# A minibinder against dTDP-4-dehydrorhamnose 3,5-epimerase

A histidine, following two serines and a phenylalanine along a β-strand, was the landmark of this site on bacterial dTDP-4-dehydrorhamnose 3,5-epimerase. The binder was a helical chain of 64 residues. All structures were predicted, and each change was judged from the modelled interface, with nothing measured.

Target: MKFTKTDIPGCFLIELSAFRDERGWFSRLFCQDTFLKEGIDFQVRQINQSMNKERHTFRGMHMQRPPFSEGKIVRCVSGAVQDFVLDLRLGSPTLLKTSSFHLSENDEKLLYIPKGIAHGFLTLEESSSLTYLHDTNYVPEAEFGVRFDDPAIDLILPYAIRNISEKDVSYPLLSDFKGFKI

Starting binder: SLSPAEREELLREAREINEEMFEHQTEELKARQRALKEAYPEVWEEAAEEFDRRIDARRDRRRR

Computed backbone of the complex, before any changes:
């Protein structure tokens, strides 16, 4: 596993090392000791998966607010997505900044998203699926969302959205947002 | 107006920005893209259309 810093402090792109032979490949997606050596104490509480039927489906921008902040590890296990992060941390040098990454079933990558970072994605292929590891349980009352088109953020989509939930277009716009204390 | 050589150099920059933004968007790349779009919108539009055609050509319609 190779951990590469991103523009968003504490958010890492992780390259996997698959063992390959004529049958295919074997790849270790998570090892707590490896993450701990990189300074990430990630204790898995839930593992979730999504499947998105159509390309250019958008989900996001999502996080859980304190005290139910969550760290995530994200993997595209089928198809391809553009995966987005938005920094919502009080005192961060990158507050309200976004970054994104191309993730696909074939690229052997994970994205580590620390607490206080909202997550979203745009599917680039039909039947695209993501697997998520979470270090915190789902708490519906802690859900926090930001619209992809909120003028306070500079989220740049590679393609127009063709499919998005009513919920994801209905979040209030940010106003004088200072960030969450993590 | 742009010389042919200047236009080709801007197209090269626009293509590089599009490829890098597709892989990993950074604040530096966003700033470069905004500057190019503002200063040379026709160059940016040409590169964006070219990039979309290249991505469509890569995509296997039966890839599942």
């Amino acid at each position: 596993m190779k951990f590469t810093k991103t523009d968003i402090p504490g958010c890492f792109l992780i390259e996997l090392s698959a063992f390959r032979d004529e049958r295919g490949w074997f790849s270790r997606l998570f090892c707590q000791d490896t993450f701990l050596k990189e300074g990430i104490d990630f204790q898995v509480r839930q593992i979730n998966q999504s499947m998105n039927k159509e390309r250019h489906t958008f989900r996001g921008m999502h996080m859980q607010r304190p005290p139910f902040s969550e760290g995530k590890i994200v993997r595209c296990v089928s198809g391809a997505v553009q995966d987005f992060v938005l920094d919502l941390r009080l005192g961060s040098p990158t507050l309200l900044k976004t970054s994104s990454f191309h993730l696909s079933e074939n690229d052997e990558k994970l994205l580590y998203i620390p607490k206080g970072i909202a997550h979203g994605f745009l599917t680039l292929e039909e039947s695209s699926s993501l697997t998520y590891l979470h270090d915190t349980n789902y708490v519906p009352e802690a859900e926090f969302g930001v619209r992809f088109d909120d003028p306070a953020i500079d989220l740049i989509l590679p393609y127009a959205i063709r499919n998005i939930s009513e919920k994801d277009v209905s979040y209030p716009l940010l106003s004088d947002f200072k960030g969450f204390k993590i | 107006s742009l010389s042919p050589a200047e236009r080709e150099e801007l197209l090269r920059e626009a293509r590089e920005i599009n490829e890098e933004m597709f892989e990993h968007q950074t604040e530096e790349l966003k700033a470069r893209q905004r500057a190019l779009k503002e200063a040379y919108p026709e160059v940016w539009e040409e590169a964006a259309e070219e990039f979309d055609r290249r991505i469509d050509a890569r995509r296997d319609r039966r890839r599942r």

Each round made substitutions in the current lead, the best design up to that point, and was compared with it.

## The junction of binder helices 1 and 2

Round 1 combined H24N, in the binder's connecting loop, with E27D in helix 2. The starting design could not be placed reliably on the target, so neither old residue had known partners. The variant ranked worse and was dropped. Its placement was also uncertain, leaving no contacts to explain the decline.

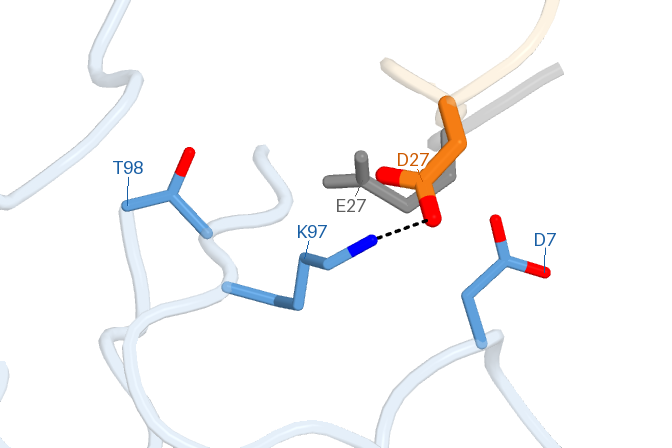
E27D near target Asp7, Lys97 and Thr98, with the old side chain in gray, the new one in orange and target residues in blue. Only one of the repeated predictions is pictured each time, with dashes for its possible hydrogen bonds; the description keeps to bonds found in a majority of the models.

Round 2 introduced aromatic rings with E23W, at the end of helix 1, and H24F. Again, the old residues had no dependable contacts. The pair was predicted to be deleterious, and the starting design remained the current lead. With the binding mode still unresolved, neither ring could be blamed individually.

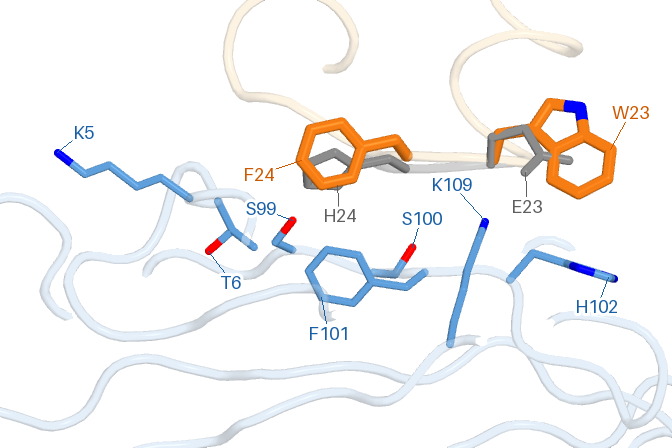
E23W and H24F with target residues including Thr6, Phe101, His102 and Lys109.

## Helix 3 and the target's loops

Round 3 tested I55Y in helix 3, where the isoleucine had no established partner. The modelled interface improved greatly, and the variant became the current lead. The binder now had a defined position, with its Tyr55 resting against target Leu124 and hydrogen bonding to Glu125. Tyrosine offers both a broad nonpolar face and a hydroxyl, which probably suited these adjacent hydrophobic and acidic residues.

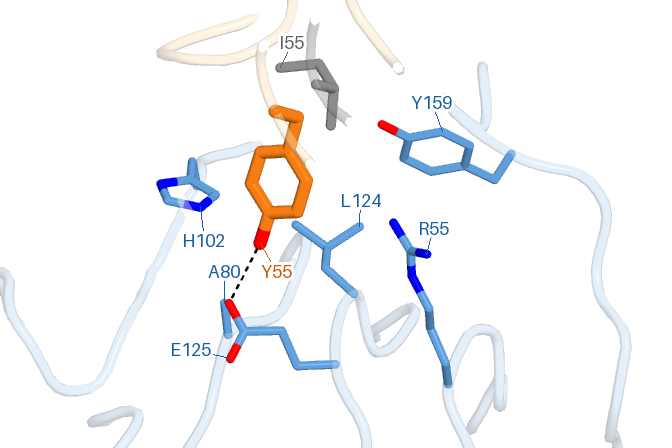
I55Y among target residues including His102, Leu124, Glu125 and Tyr159.

Round 4 made D52H, one helical turn away. Binder Asp52 had lain against target Tyr159 and hydrogen bonded to it. The substitution was expected to help and was kept. His52 still touched Tyr159 but now hydrogen bonded to the backbone of Pro158, while binder Gln25 gained contact with target Ser99. Unlike a charged aspartate, histidine can donate a hydrogen bond to a backbone carbonyl, a plausible source of the gain.

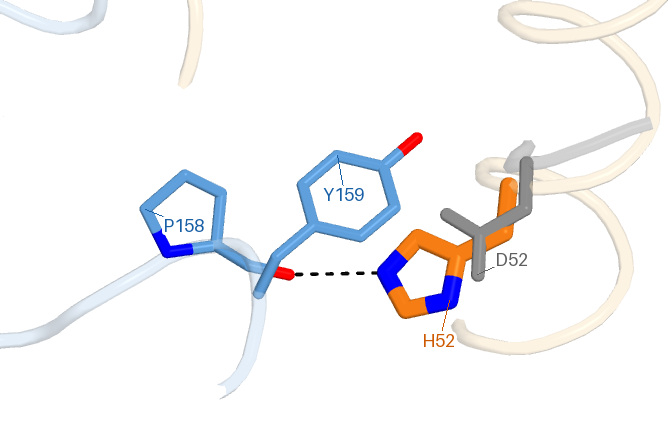
D52H beside target Pro158 and Tyr159.

## The target's strands and flanking charges

Round 5 paired E23T with H24F. Binder Glu23 had formed a salt bridge with target Lys109, and His24 had leaned on Thr6 and Phe101. This variant ranked better and took over as the current lead.

Thr23 only grazed the target, but Phe24 added Thr4 and Leu13 to the histidine's partners. Binder Phe22 also reached target Pro158, while Gln25 lost a hydrogen bond to the Ile156 backbone. Fuller coverage of a largely nonpolar patch may have outweighed the lost salt bridge, although the substitutions were not separated. H24F had also appeared in round 2, with a different neighbor and before the binder had a settled position.

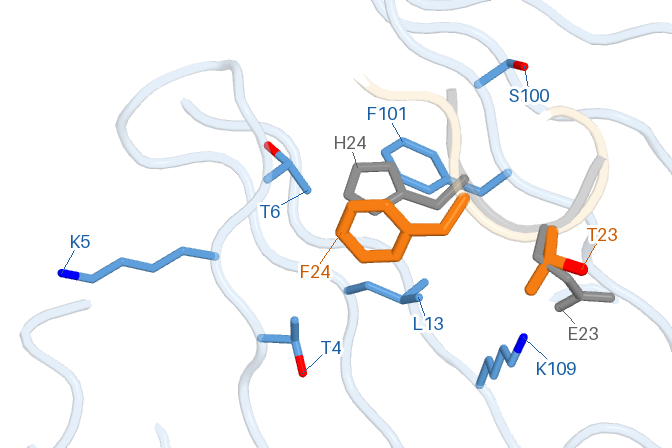
E23T and H24F with target residues including Thr4, Thr6, Leu13, Phe101 and Lys109.

Round 6 brought together F22T in helix 1 and R59N in helix 3. Binder Phe22 had nestled among target Gln82, His102, Leu124 and Pro158, its backbone hydrogen bonding to Gln82 and the His102 backbone. Binder Arg59 had formed a salt bridge with Glu126 and touched Glu125 and the like-charged target Arg55. The variant ranked far worse and was discarded. It could no longer be placed with confidence, and losing the ring, the charge or both could have been responsible.

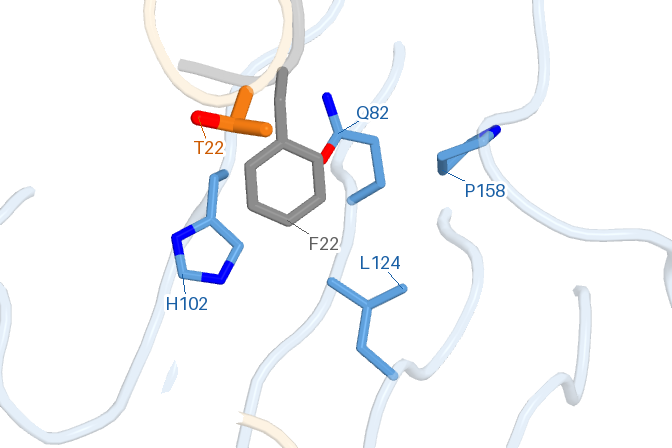
F22T laid onto the earlier design's pose, with target Gln82, His102, Leu124 and Pro158.

Round 7 applied H52R and D56N to helix 3. His52 had contacted target Pro158 and Tyr159, and Asp56 had formed a salt bridge with target Arg55. The combination was predicted to be neutral and was not adopted.

Arg52 kept only the Tyr159 contact, and Asn56 gave up the salt bridge for a hydrogen bond to that tyrosine. Binder Tyr55 switched its hydrogen bond from Glu125 to His102, and Arg59 traded Glu126 for the Leu124 backbone. These polar exchanges apparently balanced out.

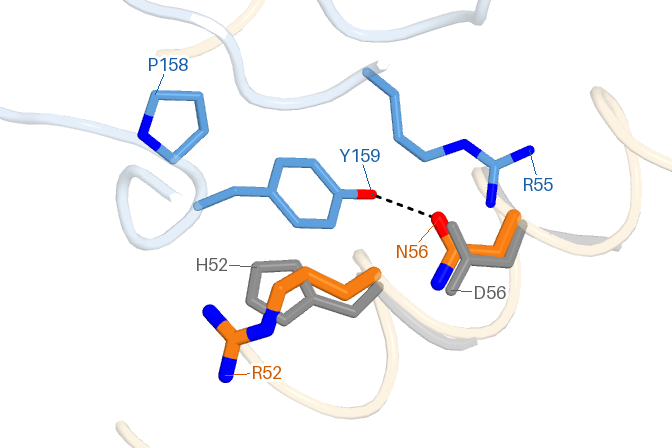
H52R and D56N near target Arg55, Pro158 and Tyr159.

Round 8 made F22K alone, replacing the ring held among target Gln82, His102, Leu124 and Pro158. The modelled interface deteriorated sharply, so the current lead stood. The binder again lost its defined position, this time through a single substitution. A flexible, charged lysine was probably a poor fit for a partly nonpolar recess.

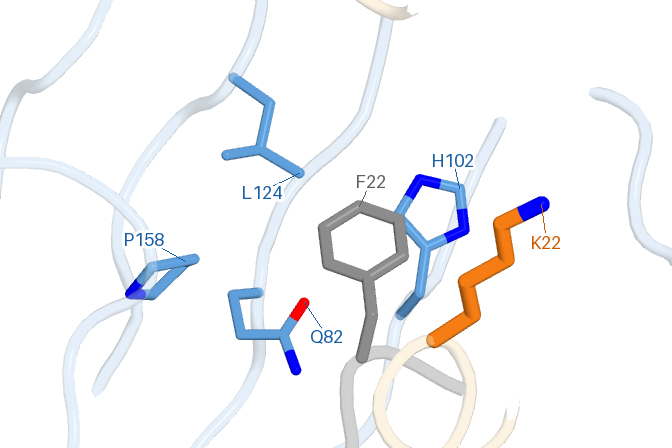
F22K superimposed on the earlier design's pose, with target Gln82, His102, Leu124 and Pro158.

Round 9 combined K30I in helix 2 with R62E in helix 3. Binder Lys30 had hydrogen bonded to target Thr98, touched Ile156 and formed a salt bridge with Asp154. Arg62 had paired with target Glu125. The substitutions were expected to hurt badly and were rejected.

Ile30 retained only Ile156, and Glu62 merely brushed Asn106. Binder Arg63 took over the bridge to Glu125, and Glu27 was no longer near target Asp154, but this did not compensate. Removing positive charge opposite acidic loops was a likely cause, though each substitution's share was unknown.

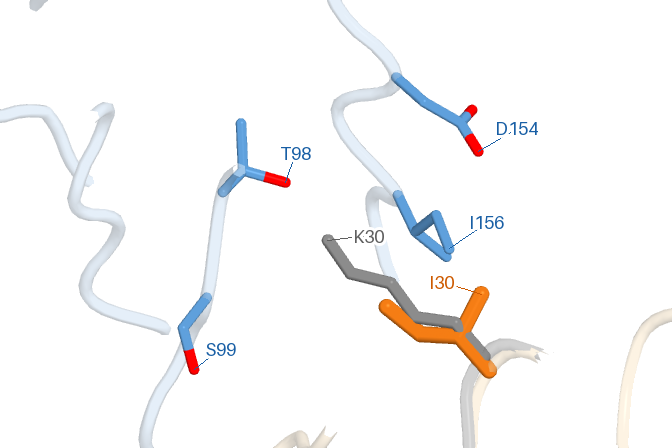
K30I with target Thr98, Ser99, Asp154 and Ile156.

## The end of helix 1 and the adjoining loop

Round 10 tried F22M, putting a flexible hydrophobic chain where the ring had met target Gln82, His102, Leu124 and Pro158. It ranked worse and was set aside.

Met22 preserved the backbone hydrogen bonds but stopped packing against Gln82. Binder Phe24 lost Thr4 and Leu13, Tyr55 exchanged Glu125 for His102, and Gln25 regained its bond to the Ile156 backbone. Methionine seemed nonpolar enough to hold the arrangement, but less suitably shaped than phenylalanine.

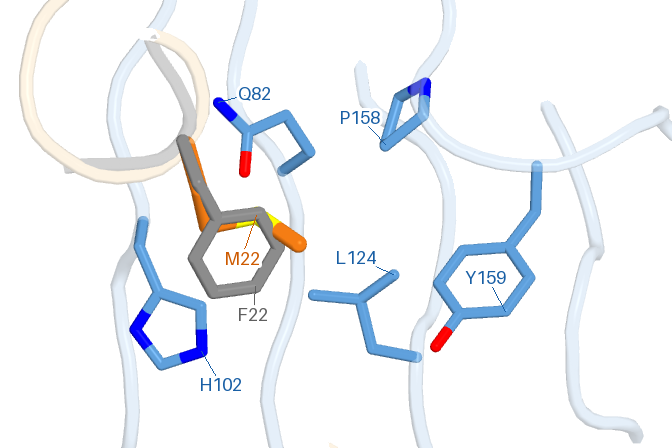
F22M with target Gln82, His102, Leu124, Pro158 and Tyr159.

Round 11 examined M21K, at a binder methionine that had rested on target Ile156. This was predicted to be strongly deleterious, and the methionine stayed. Lys21 made only glancing contact with Gln82, Ser100 and Ile156. Binder Phe22 lost its packing with Gln82 and Phe24 lost Thr4 and Leu13, although Tyr55 gained a hydrogen bond to His102. Placing a charge against the isoleucine probably loosened the whole neighboring segment.

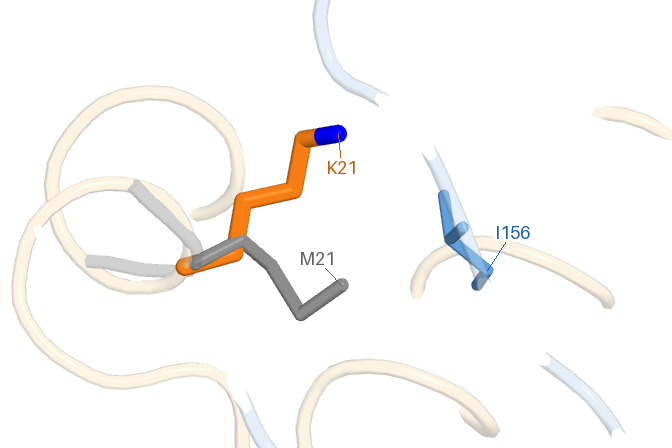
M21K next to target Ile156.

Round 12 added a hydroxyl, through F22Y, to the ring seated among target Gln82, His102, Leu124 and Pro158. The modelled interface deteriorated, and phenylalanine was retained. Tyr22 kept the backbone hydrogen bonds and gained another bond to His102, but packed against that histidine alone. The hydroxyl may have displaced the ring, sacrificing more than the new bond returned.

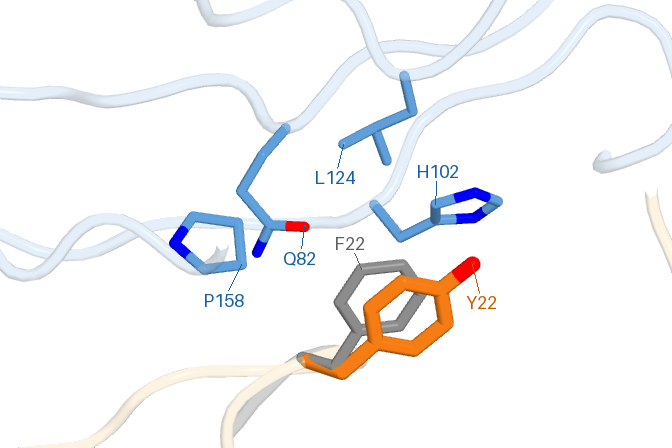
F22Y with target Gln82, His102, Leu124 and Pro158.

Round 13 introduced acids with T23D and Q25E. Binder Thr23 had only skimmed target Ser100, Phe101, His102 and Lys109, whereas Gln25 had lain along Ser99 and Ser100, hydrogen bonding to both. The pair was predicted to be beneficial and became the current lead.

Asp23 formed a salt bridge with Lys109, and Glu25 preserved the glutamine's contacts. The bridge, which Glu23 had once made, now coexisted with Phe24. That was the most visible explanation, but neither substitution was tested alone.

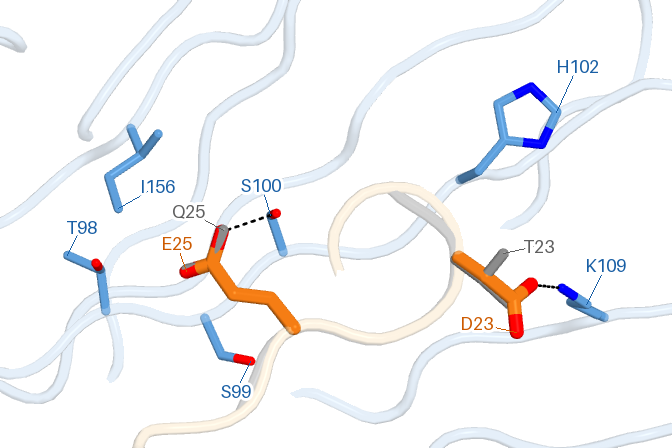
T23D and Q25E with target residues including Ser99, Ser100, His102 and Lys109.

## The edges of the interface

Round 14 tested A48S in helix 3, where the alanine had no persistent target contact. The ranking was essentially unchanged, and the substitution was not kept. Ser48 found no steady partner either, which probably explained the indifference. Binder Lys30 lost its packing against target Asp154 without evident cost.

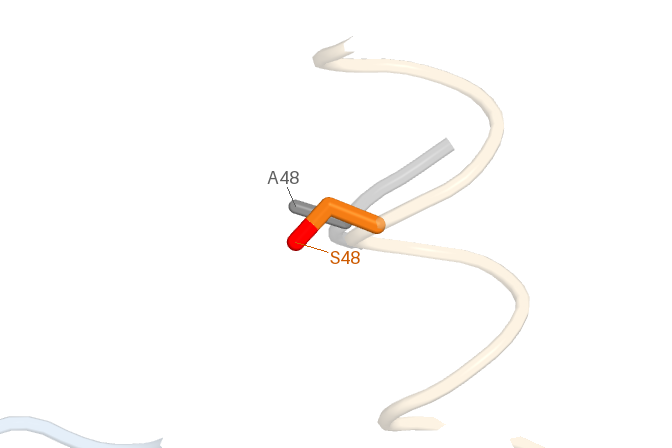
A48S, with no target residue close enough to be drawn.

Round 15 joined E20G in helix 1 with E27Q in helix 2. Binder Glu20 had no lasting partner, while Glu27 had hydrogen bonded through its backbone to target Asp7 and sat near the like-charged Asp154. The pair was expected to make little difference, and the current lead stayed.

Gly20 remained unengaged. Gln27 kept the backbone bond, settled against Asp7 and hydrogen bonded to the Thr98 backbone, while binder Lys30 gained a bond to the Asp154 backbone. The contacts did not explain why this brought no gain, though glycine's low helix propensity might have offset one.

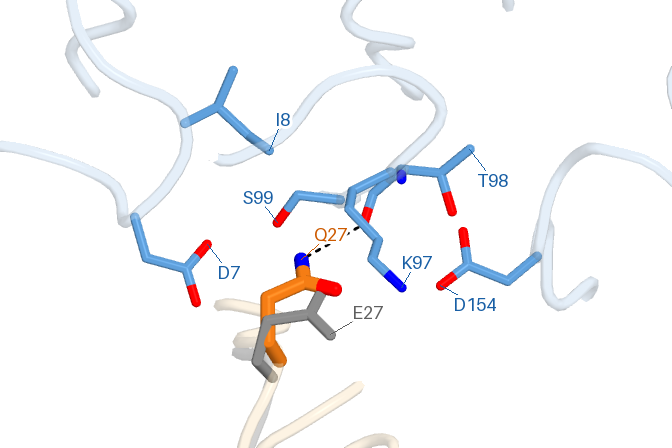
E27Q with target residues including Asp7, Thr98 and Asp154.

## What the target wants from a binder

The best design came from round 13 and carried E23D, H24F, Q25E, D52H and I55Y. It ranked far better than the start, with a confidently predicted interface.

Final binder: SLSPAEREELLREAREINEEMFDFETEELKARQRALKEAYPEVWEEAAEEFHRRYDARRDRRRR

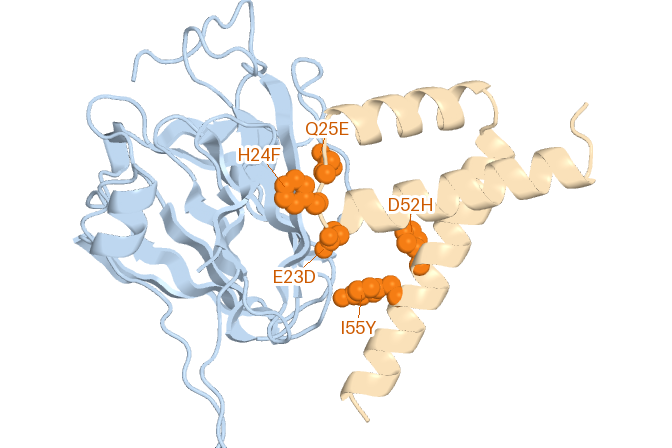
The final complex, with the target in pale blue, the binder in pale orange and side chains that differ from the start as orange spheres.

The predictions favored a hydrophobic core at the end of binder helix 1: Met21 on target Ile156, and Phe22 against Gln82, His102 and Leu124. Phe24 extended it over target Thr4, Thr6, Leu13 and Phe101, while the backbones of binder residues 22 and 25 hydrogen bonded to the strand bearing His102. On helix 3, the models preferred Tyr55 against target Leu124 and Glu125, and His52 beside Pro158 and Tyr159.

Complementary charges surrounded this core, though the evidence for them came from paired substitutions. Binder Asp23 faced target Lys109, Lys30 faced Asp154, and Arg59 and Arg62 faced Glu126 and Glu125. Positions 20 and 48, away from the target, appeared tolerant of the changes tried.

The predictions argued most strongly against lysine at binder position 21 or 22, and against removing the positive charges at 30 and 62 together. Even methionine or tyrosine at 22 ranked below phenylalanine, suggesting that this recess called for the right shape as well as a nonpolar side chain.